# Mutating a minibinder against a Pedobacter N-acetyltransferase domain protein

The starting design is an 83-residue helical minibinder. Its target is an N-acetyltransferase domain-containing protein from an unclassified Pedobacter, and the sequence used may be just one domain of that protein.

Target: MYIIRRATIDDVEAIRNIAEKAWLTGHFNSRERQHALLTLEQVYSAEEIKVLLQGKVQCFLLIEDTLQPVGFISWSVEPLAFFIHQTYCLPSTQGKGYVSLLINEVLRIAAQEGKKIVDLKISSTQVNFKYYFNLGFELVTDGIIKRSDKSPAEFLFRRHLP

Starting design: DKYYEKIKKLRNYLSDKQIEAFIIAYDHLEQKGLLNETGREALKEMVQIFIEESADADEDVDVDEILDQIIDAAKEYPFFFDQ

Predicted complex (target, then binder):
């Protein structure tokens, strides 16, 4: 049993905890895990999440399973678009379809608000393209983003709305 | 058969997940009619990125040859990784 709801400032620690646990999935050695944790703290600390929520810079949805926050999605709003920034669910919820439930709810909200597209970026090291194609996104052929700071490249995916 | 030998050669440079991602992206662009010059350049850049991320990134690698091989695989067996 799940419930999807808007996040508030009271959810900052839950969001941070979900992000941390999901971010560490797939890192196999202690050096990679240590580096990943330092990076997460630099770019997605509890203070940064609080700023995003308080400033209405980003919107957040939580998904709760049995009254426990187990996943979240964040996006920013532009005149004709939503841009999804982060989507994470706890590893223990794998196979329950909660990521797709969160994305589909954002698509529904975007349509209700008259948006024409919803964009997201997929890291080149996380190549689950089939999943996003099945959700109706398409690869943007001029949307490959290379960064000079050794960060992985990113692929832009776009869902068009009726 | 010849198809499996092509995949085995690609595994010298790319992981199975990278190969699957490319094949699925190729099929998607084809279905959308986007295998034009921009689409083909995007696929080449994708292969370059994947090779650079492999453990042997400093090897002298012919990206165009790898691209040709993985495109051939995508054309012949687009659903191999659907099993």

All structures and binding effects here are computed rather than measured, so they may be mistaken.

The binder rests its second and third helices on the target. From helix 2, A21, I24, A25 and H28 lie against a largely hydrophobic patch formed by the target's V127, F129, K130 and F133. H28 also reaches the target's E138, while the binder's L29, T38 and A42 gather around the target's T141.

Along helix 3, M46, I49 and F50 cover the target's F155, and E53 hydrogen-bonds to the target's S124. Salt bridges join the binder's E45 and D82 to the target's K146 and K130, respectively.

Every target residue discussed is numbered above 120, so lower numbers always belong to the binder. Each variant is made from the best design so far, called the parent, and compared with it.

## G39A

G39A makes no real difference to predicted binding. Glycine 39, in helix 3, only grazes the target's T141, and alanine does the same. Elsewhere, A25 loses its contact with the target's F129. Alanine generally suits a helix better than glycine, but no benefit shows here, and the starting design remains the parent.

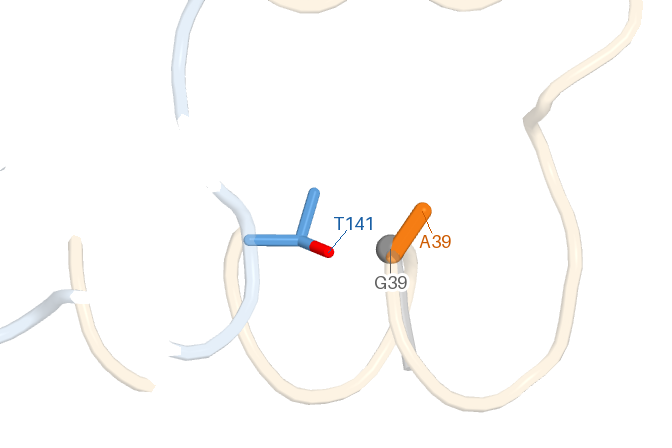
G39A beside the target's T141, with the old side chain in gray, the new one in orange and target residues in blue. Dashes in these pictures mark polar contacts in a single prediction; some don't hold up in repeat predictions, and the text doesn't count them.

## L34K and T38K

With L34K and T38K, the binder is predicted to bind the target more tightly. L34, in the loop between helices 2 and 3, has no consistent contact with the target, whereas K34 forms a salt bridge with the target's E138. In helix 3, T38 rests against T141, but K38 only brushes it.

A long, positively charged side chain suits an acidic residue at the rim of an interface, so the new salt bridge is a plausible explanation. The mutations arrive together, however, and neither can be credited alone. Both are carried forward.

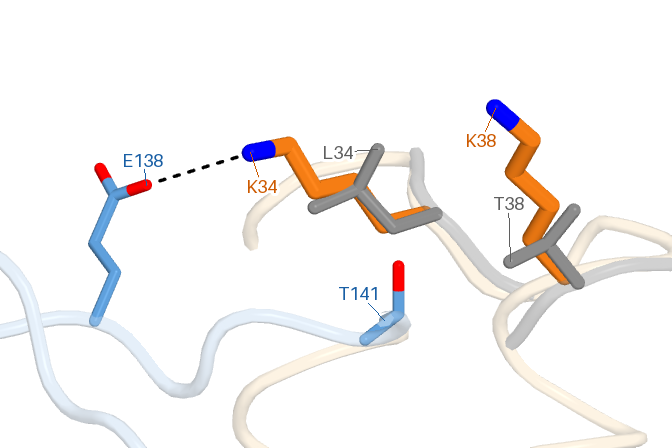
L34K and T38K with the target's E138 and T141.

## L29Y and A42Q

The variant with L29Y and A42Q is weaker than the parent in the prediction. At the end of helix 2, L29 lies against the target's T141, while Y29 meets L139 instead. In helix 3, Q42 keeps alanine's contact with T141, reaches I144 and hydrogen-bonds to the backbone of V140 and D142. K38 gains contact with T141 and a salt bridge to D142.

Against these gains, A21 loses the target's V127, and K32, which in the parent lies against E138, loses that contact. Two larger side chains may shift how helix 2 sits, though their effects cannot be separated. New polar contacts do not guarantee a better design, and the pair is dropped.

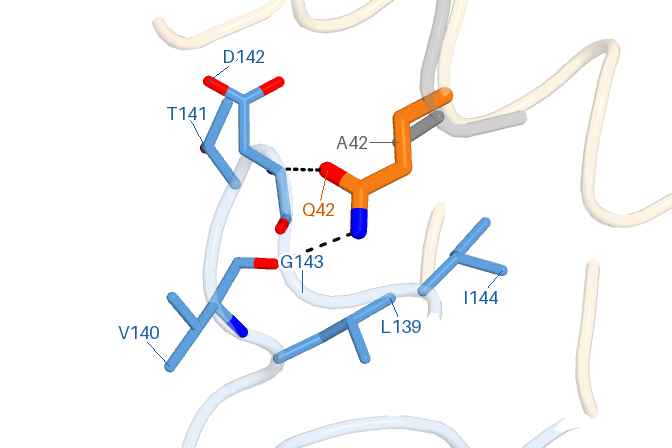
A42Q with the target's loop from L139 to I144.

## M46I

If the binder takes on M46I, its predicted engagement with the target is preserved. M46, in helix 3, spans the target's F129 and F155, but the shorter, branched isoleucine reaches only F155. K17 gains contact with V127, and the salt bridge from E45 to K146 disappears. This position seems to accept another hydrophobic side chain, but the parent keeps methionine.

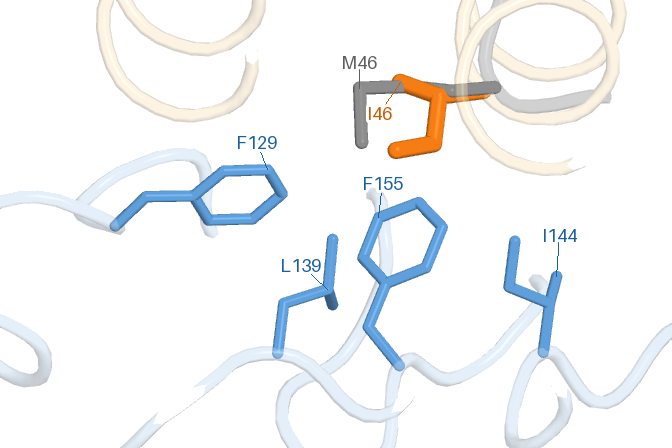
M46I among the target's F129, L139, I144 and F155.

## E53Q

Computationally, the binder carrying E53Q binds comparably to the parent. E53, in helix 3, lies against the target's S124 and hydrogen-bonds to it. Glutamine keeps both interactions and adds a hydrogen bond to the backbone of S124. A serine can pair with an amide as well as a carboxylate, which may be why the charge is dispensable. The parent is unchanged.

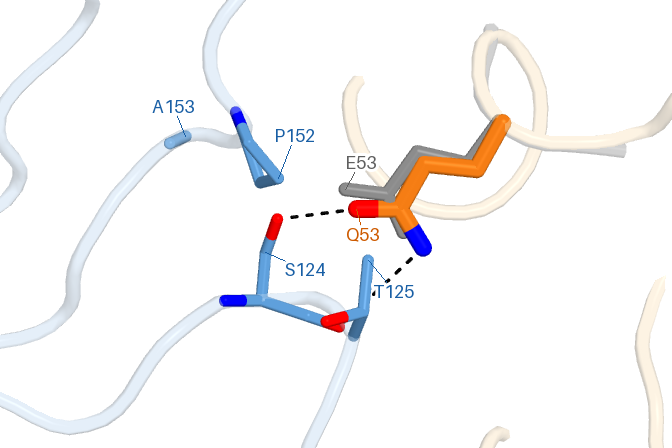
E53Q with the target's S124, T125, P152 and A153.

## K17V

The predicted effect of K17V on binding is neutral. K17, in helix 2, sits at the fringe of the interface and scarcely meets the target's V127. Valine is no more involved. A hydrophobic side chain probably has little to offer where it buries so little surface, and the mutation is not kept.

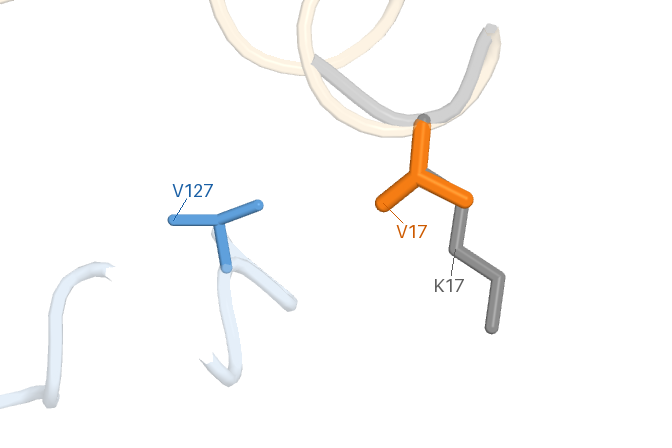
K17V near the target's V127.

## I24A

I24A makes predicted binding stronger. I24, in helix 2, lies against the target's K130 and F133, and alanine touches the same residues despite being much smaller.

The contacts alone therefore do not explain the gain. One possibility is that a methyl group lets the helix settle more comfortably against the target than a branched side chain does. Alanine also favors helix formation. I24A joins L34K and T38K in the parent.

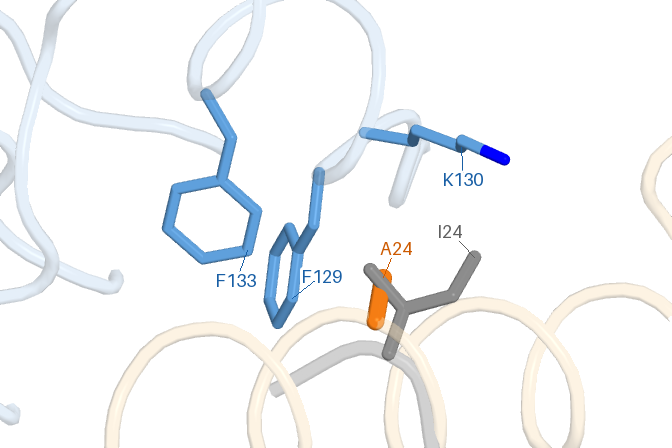
I24A facing the target's F129, K130 and F133.

## E45D

With E45D, the binder is expected to bind just as tightly as the parent. In the current parent, E45 in helix 3 rests on the target's I144 and no longer has its salt bridge to K146. Aspartate, one carbon shorter, only skims both residues. The contact with I144 appears to contribute little, and the parent stays as it is.

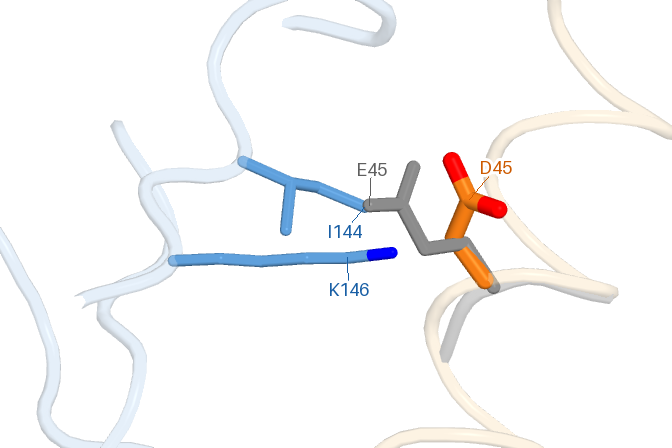
E45D beside the target's I144 and K146.

## A21L

A21L is far weaker than the parent in the prediction. A21, in helix 2, nestles against the target's V127 and F129, whereas leucine touches only F129. Further along the helix, A24 loses K130 and F133, and L29 loses T141. A new hydrogen bond from E53 to the backbone of A153 does not compensate.

Losses spread along the helix suggest that leucine is too large for this spot and pushes the helix away. Even a hydrophobic patch needs a side chain of suitable size. Alanine stays.

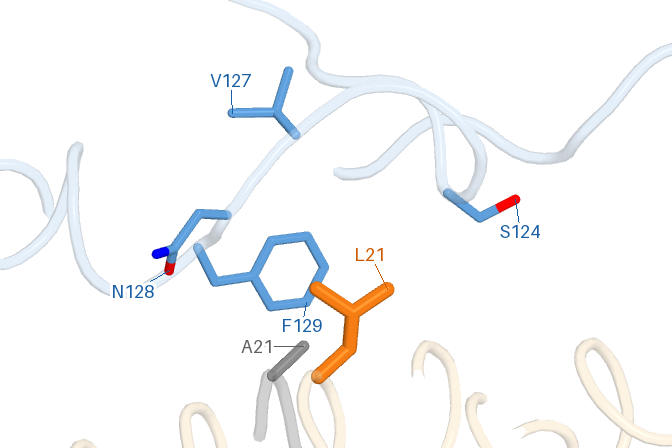
A21L with the target's S124, V127, N128 and F129.

## A74G

If the binder takes on A74G, its engagement with the target is predicted to be impaired. Position 74 is in helix 4, and neither residue there makes a lasting contact with the target. The salt bridge from the binder's D82 to the target's K130 is lost, however. Glycine tends to destabilize helices, so it may loosen helix 4 and the tail that carries D82. The mutation is discarded.

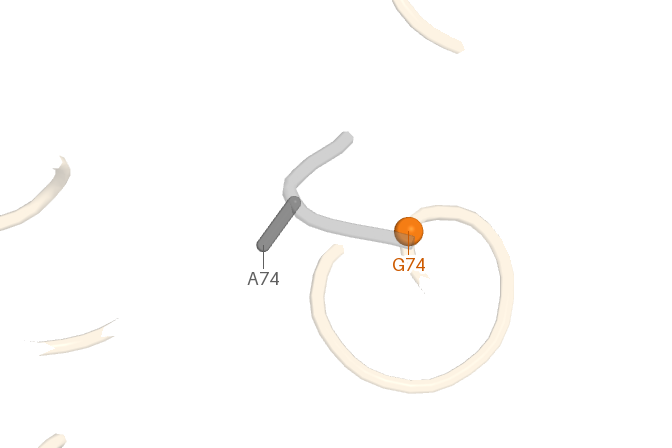
A74G, with the old binder overlaid on the new pose and no target residue near enough to draw.

## A42Y

Computationally, the binder carrying A42Y binds about as well as the parent. A42 touches only the target's T141, while tyrosine spreads across L139, T141 and I144. Meanwhile, L29 loses T141 and K34 loses its salt bridge to E138. There appears to be room for a large ring here, but its gains may be offset by those losses. The parent keeps alanine.

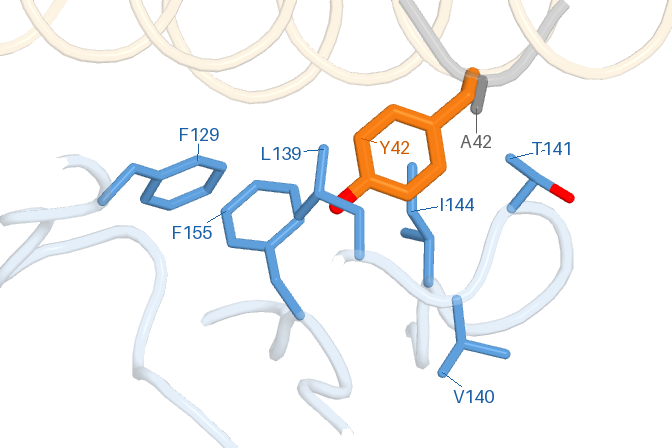
A42Y with the target's F129, L139, V140, T141, I144 and F155.

## E53Q and D58T

The combined effect of E53Q and D58T on predicted binding is neutral. Q53 again keeps glutamate's interactions with the target's S124 and adds a backbone hydrogen bond. Position 58 lies in a loop and stays clear of the target as either aspartate or threonine. Elsewhere, A24 loses contact with K130. The result agrees with that of E53Q alone, and neither mutation is kept.

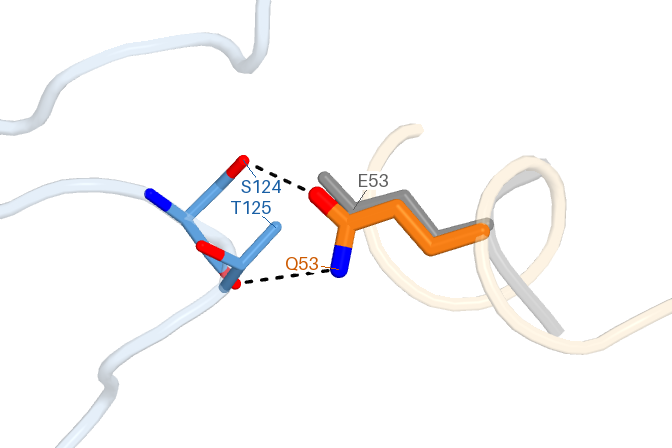
E53Q beside the target's S124 and T125.

## K17D and D58T

K17D and D58T together make predicted binding no different. D17, like lysine, only grazes the target's V127, and T58 again makes no sustained contact. The binder's E52 picks up a salt bridge to K146 without evident benefit. Position 17 has now held positive, hydrophobic and negative side chains with similar results, as might be expected at the edge of the site. The parent is unchanged.

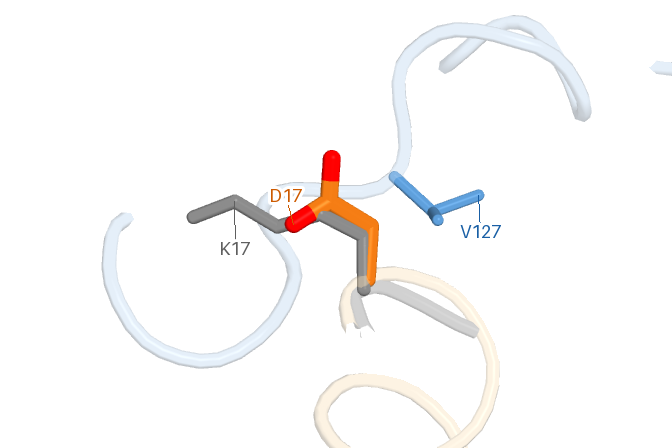
K17D near the target's V127.

## L29V

With L29V, the binder is predicted to bind less tightly. Leucine reaches from helix 2 to the target's T141, but valine loses that contact and only brushes L139. Valine is shorter and less suited to a helix, and either property could matter. The earlier variant containing L29Y also lost this contact, which hints that leucine's shape fits the gap. Leucine stays.

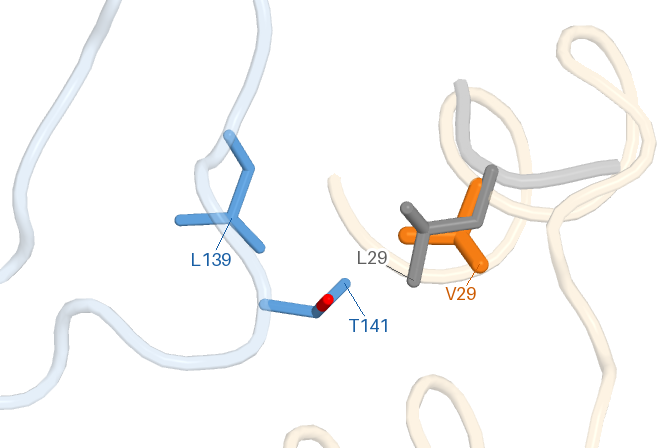
L29V with the target's L139 and T141.

## H28Q

H28Q is predicted to be far weaker than the parent. H28, in helix 2, lies against the target's F133 and E138, while glutamine keeps no stable contact at all. L29 also loses T141, and K32 loses both its packing and its salt bridge with E138.

Histidine offers a flat ring that suits an aromatic neighbor, along with polarity that suits a glutamate. A flexible amide apparently cannot replace it, and the wider losses suggest that H28 anchors this end of the helix. The parent keeps it.

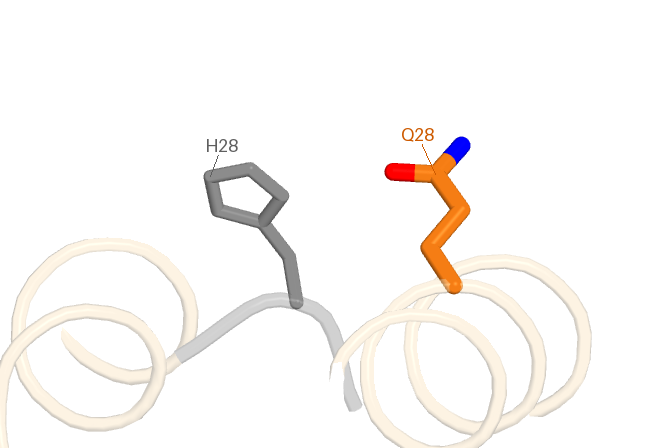
H28Q, with the old binder overlaid on the new pose and no target residue within drawing range.

## L10A and L35F

If the binder takes on L10A and L35F, its modelled engagement with the target is impaired. Neither position 10, in helix 1, nor position 35, in the loop after helix 2, has a steady hold on the target before or after mutation. Elsewhere, F50 replaces E53 in packing against S124, and E53 gains a hydrogen bond to the backbone of A153.

These shifts do not clearly explain the loss. The mutations may disturb the binder's own packing, but neither can be singled out, and both are dropped.

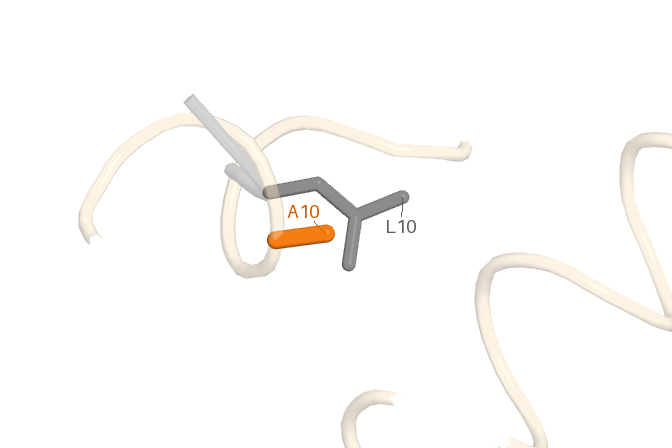
L10A, with no target residue close enough to draw.

## A25I and L29A

Computationally, the binder carrying A25I and L29A binds far less favorably than the parent. In helix 2, A25 touches the target's F129, and isoleucine extends to F133 and L139 as well. A29 loses leucine's contact with T141 and finds no other. K32 lets go of E138 and M46 of F129, although K17 gains V127 and E53 hydrogen-bonds to the backbone of A153.

Bulk at position 25 may crowd the interface while the smaller residue at 29 leaves a gap. Their shares of the loss are unknown, and neither is carried forward.

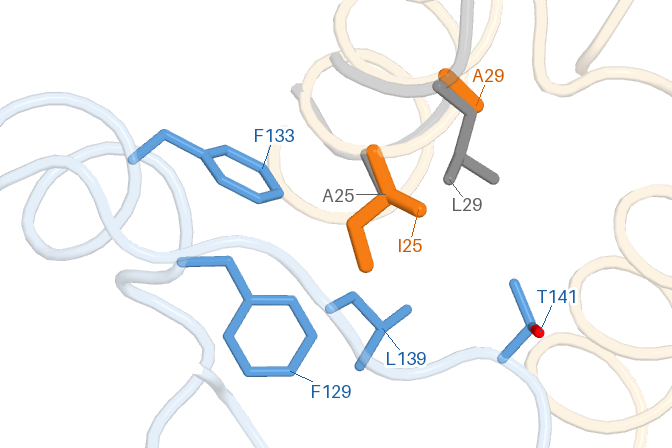
A25I and L29A with the target's F129, F133, L139 and T141.

## A25V

The predicted effect of A25V on binding is a reduction. Valine keeps alanine's contact with the target's F129 and adds F133, but in helix 3 both I49 and F50 lose F155. As with isoleucine, a branched residue here touches more of the target while contacts elsewhere disappear. It may act as a wedge that keeps the two helices from seating together. Alanine stays.

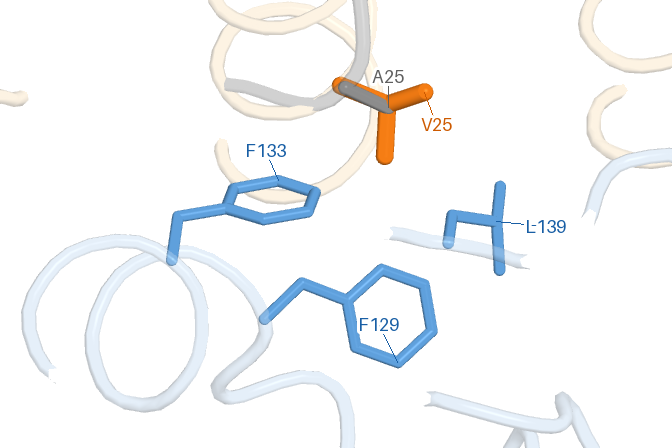
A25V facing the target's F129, F133 and L139.

## The final design

The best design carries I24A, L34K and T38K. It is predicted to bind more strongly than the starting design, and its interface is modelled with confidence.

Final design: DKYYEKIKKLRNYLSDKQIEAFIAAYDHLEQKGKLNEKGREALKEMVQIFIEESADADEDVDVDEILDQIIDAAKEYPFFFDQ

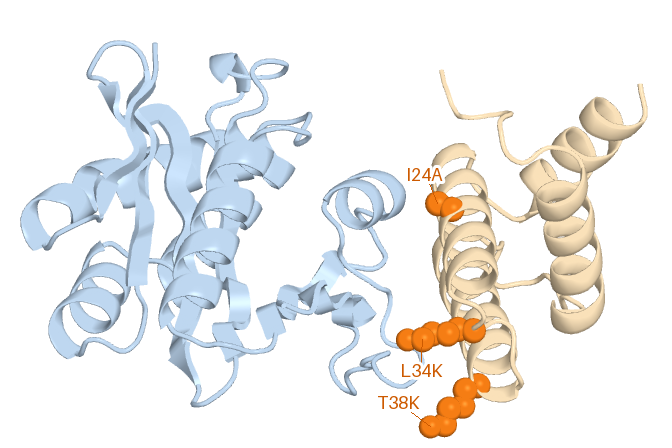
The whole final complex, with the target in pale blue, the binder in pale orange and the side chains that differ from the start as orange spheres.

## What this target wants from a binder

The predictions favor a helix lying close against the target's V127, F129, K130 and F133, with small side chains at binder positions 21, 24 and 25. Alanine is the best residue tried at each. Further along, they favor histidine at 28 against F133 and E138, and leucine at 29 against T141. Lysines at 32 and 34 complement E138, although the benefit of K34 is seen only together with K38.

On helix 3, the modelled interface relies on hydrophobic residues at 46, 49 and 50 to cover the target's F155, with isoleucine an acceptable alternative at 46. Either glutamate or glutamine at 53 can hydrogen-bond to S124. Positions 17, 39, 42, 45 and 58 tolerate some change without predicted gain.

The predictions argue against adding bulk at 21 or 25, replacing H28 with glutamine, or shortening L29. They also caution against changes that may weaken the binder's own fold, such as glycine in helix 4. Above all, they favor side chains that let both helices sit snugly on the target over those that add local contacts at the expense of that fit.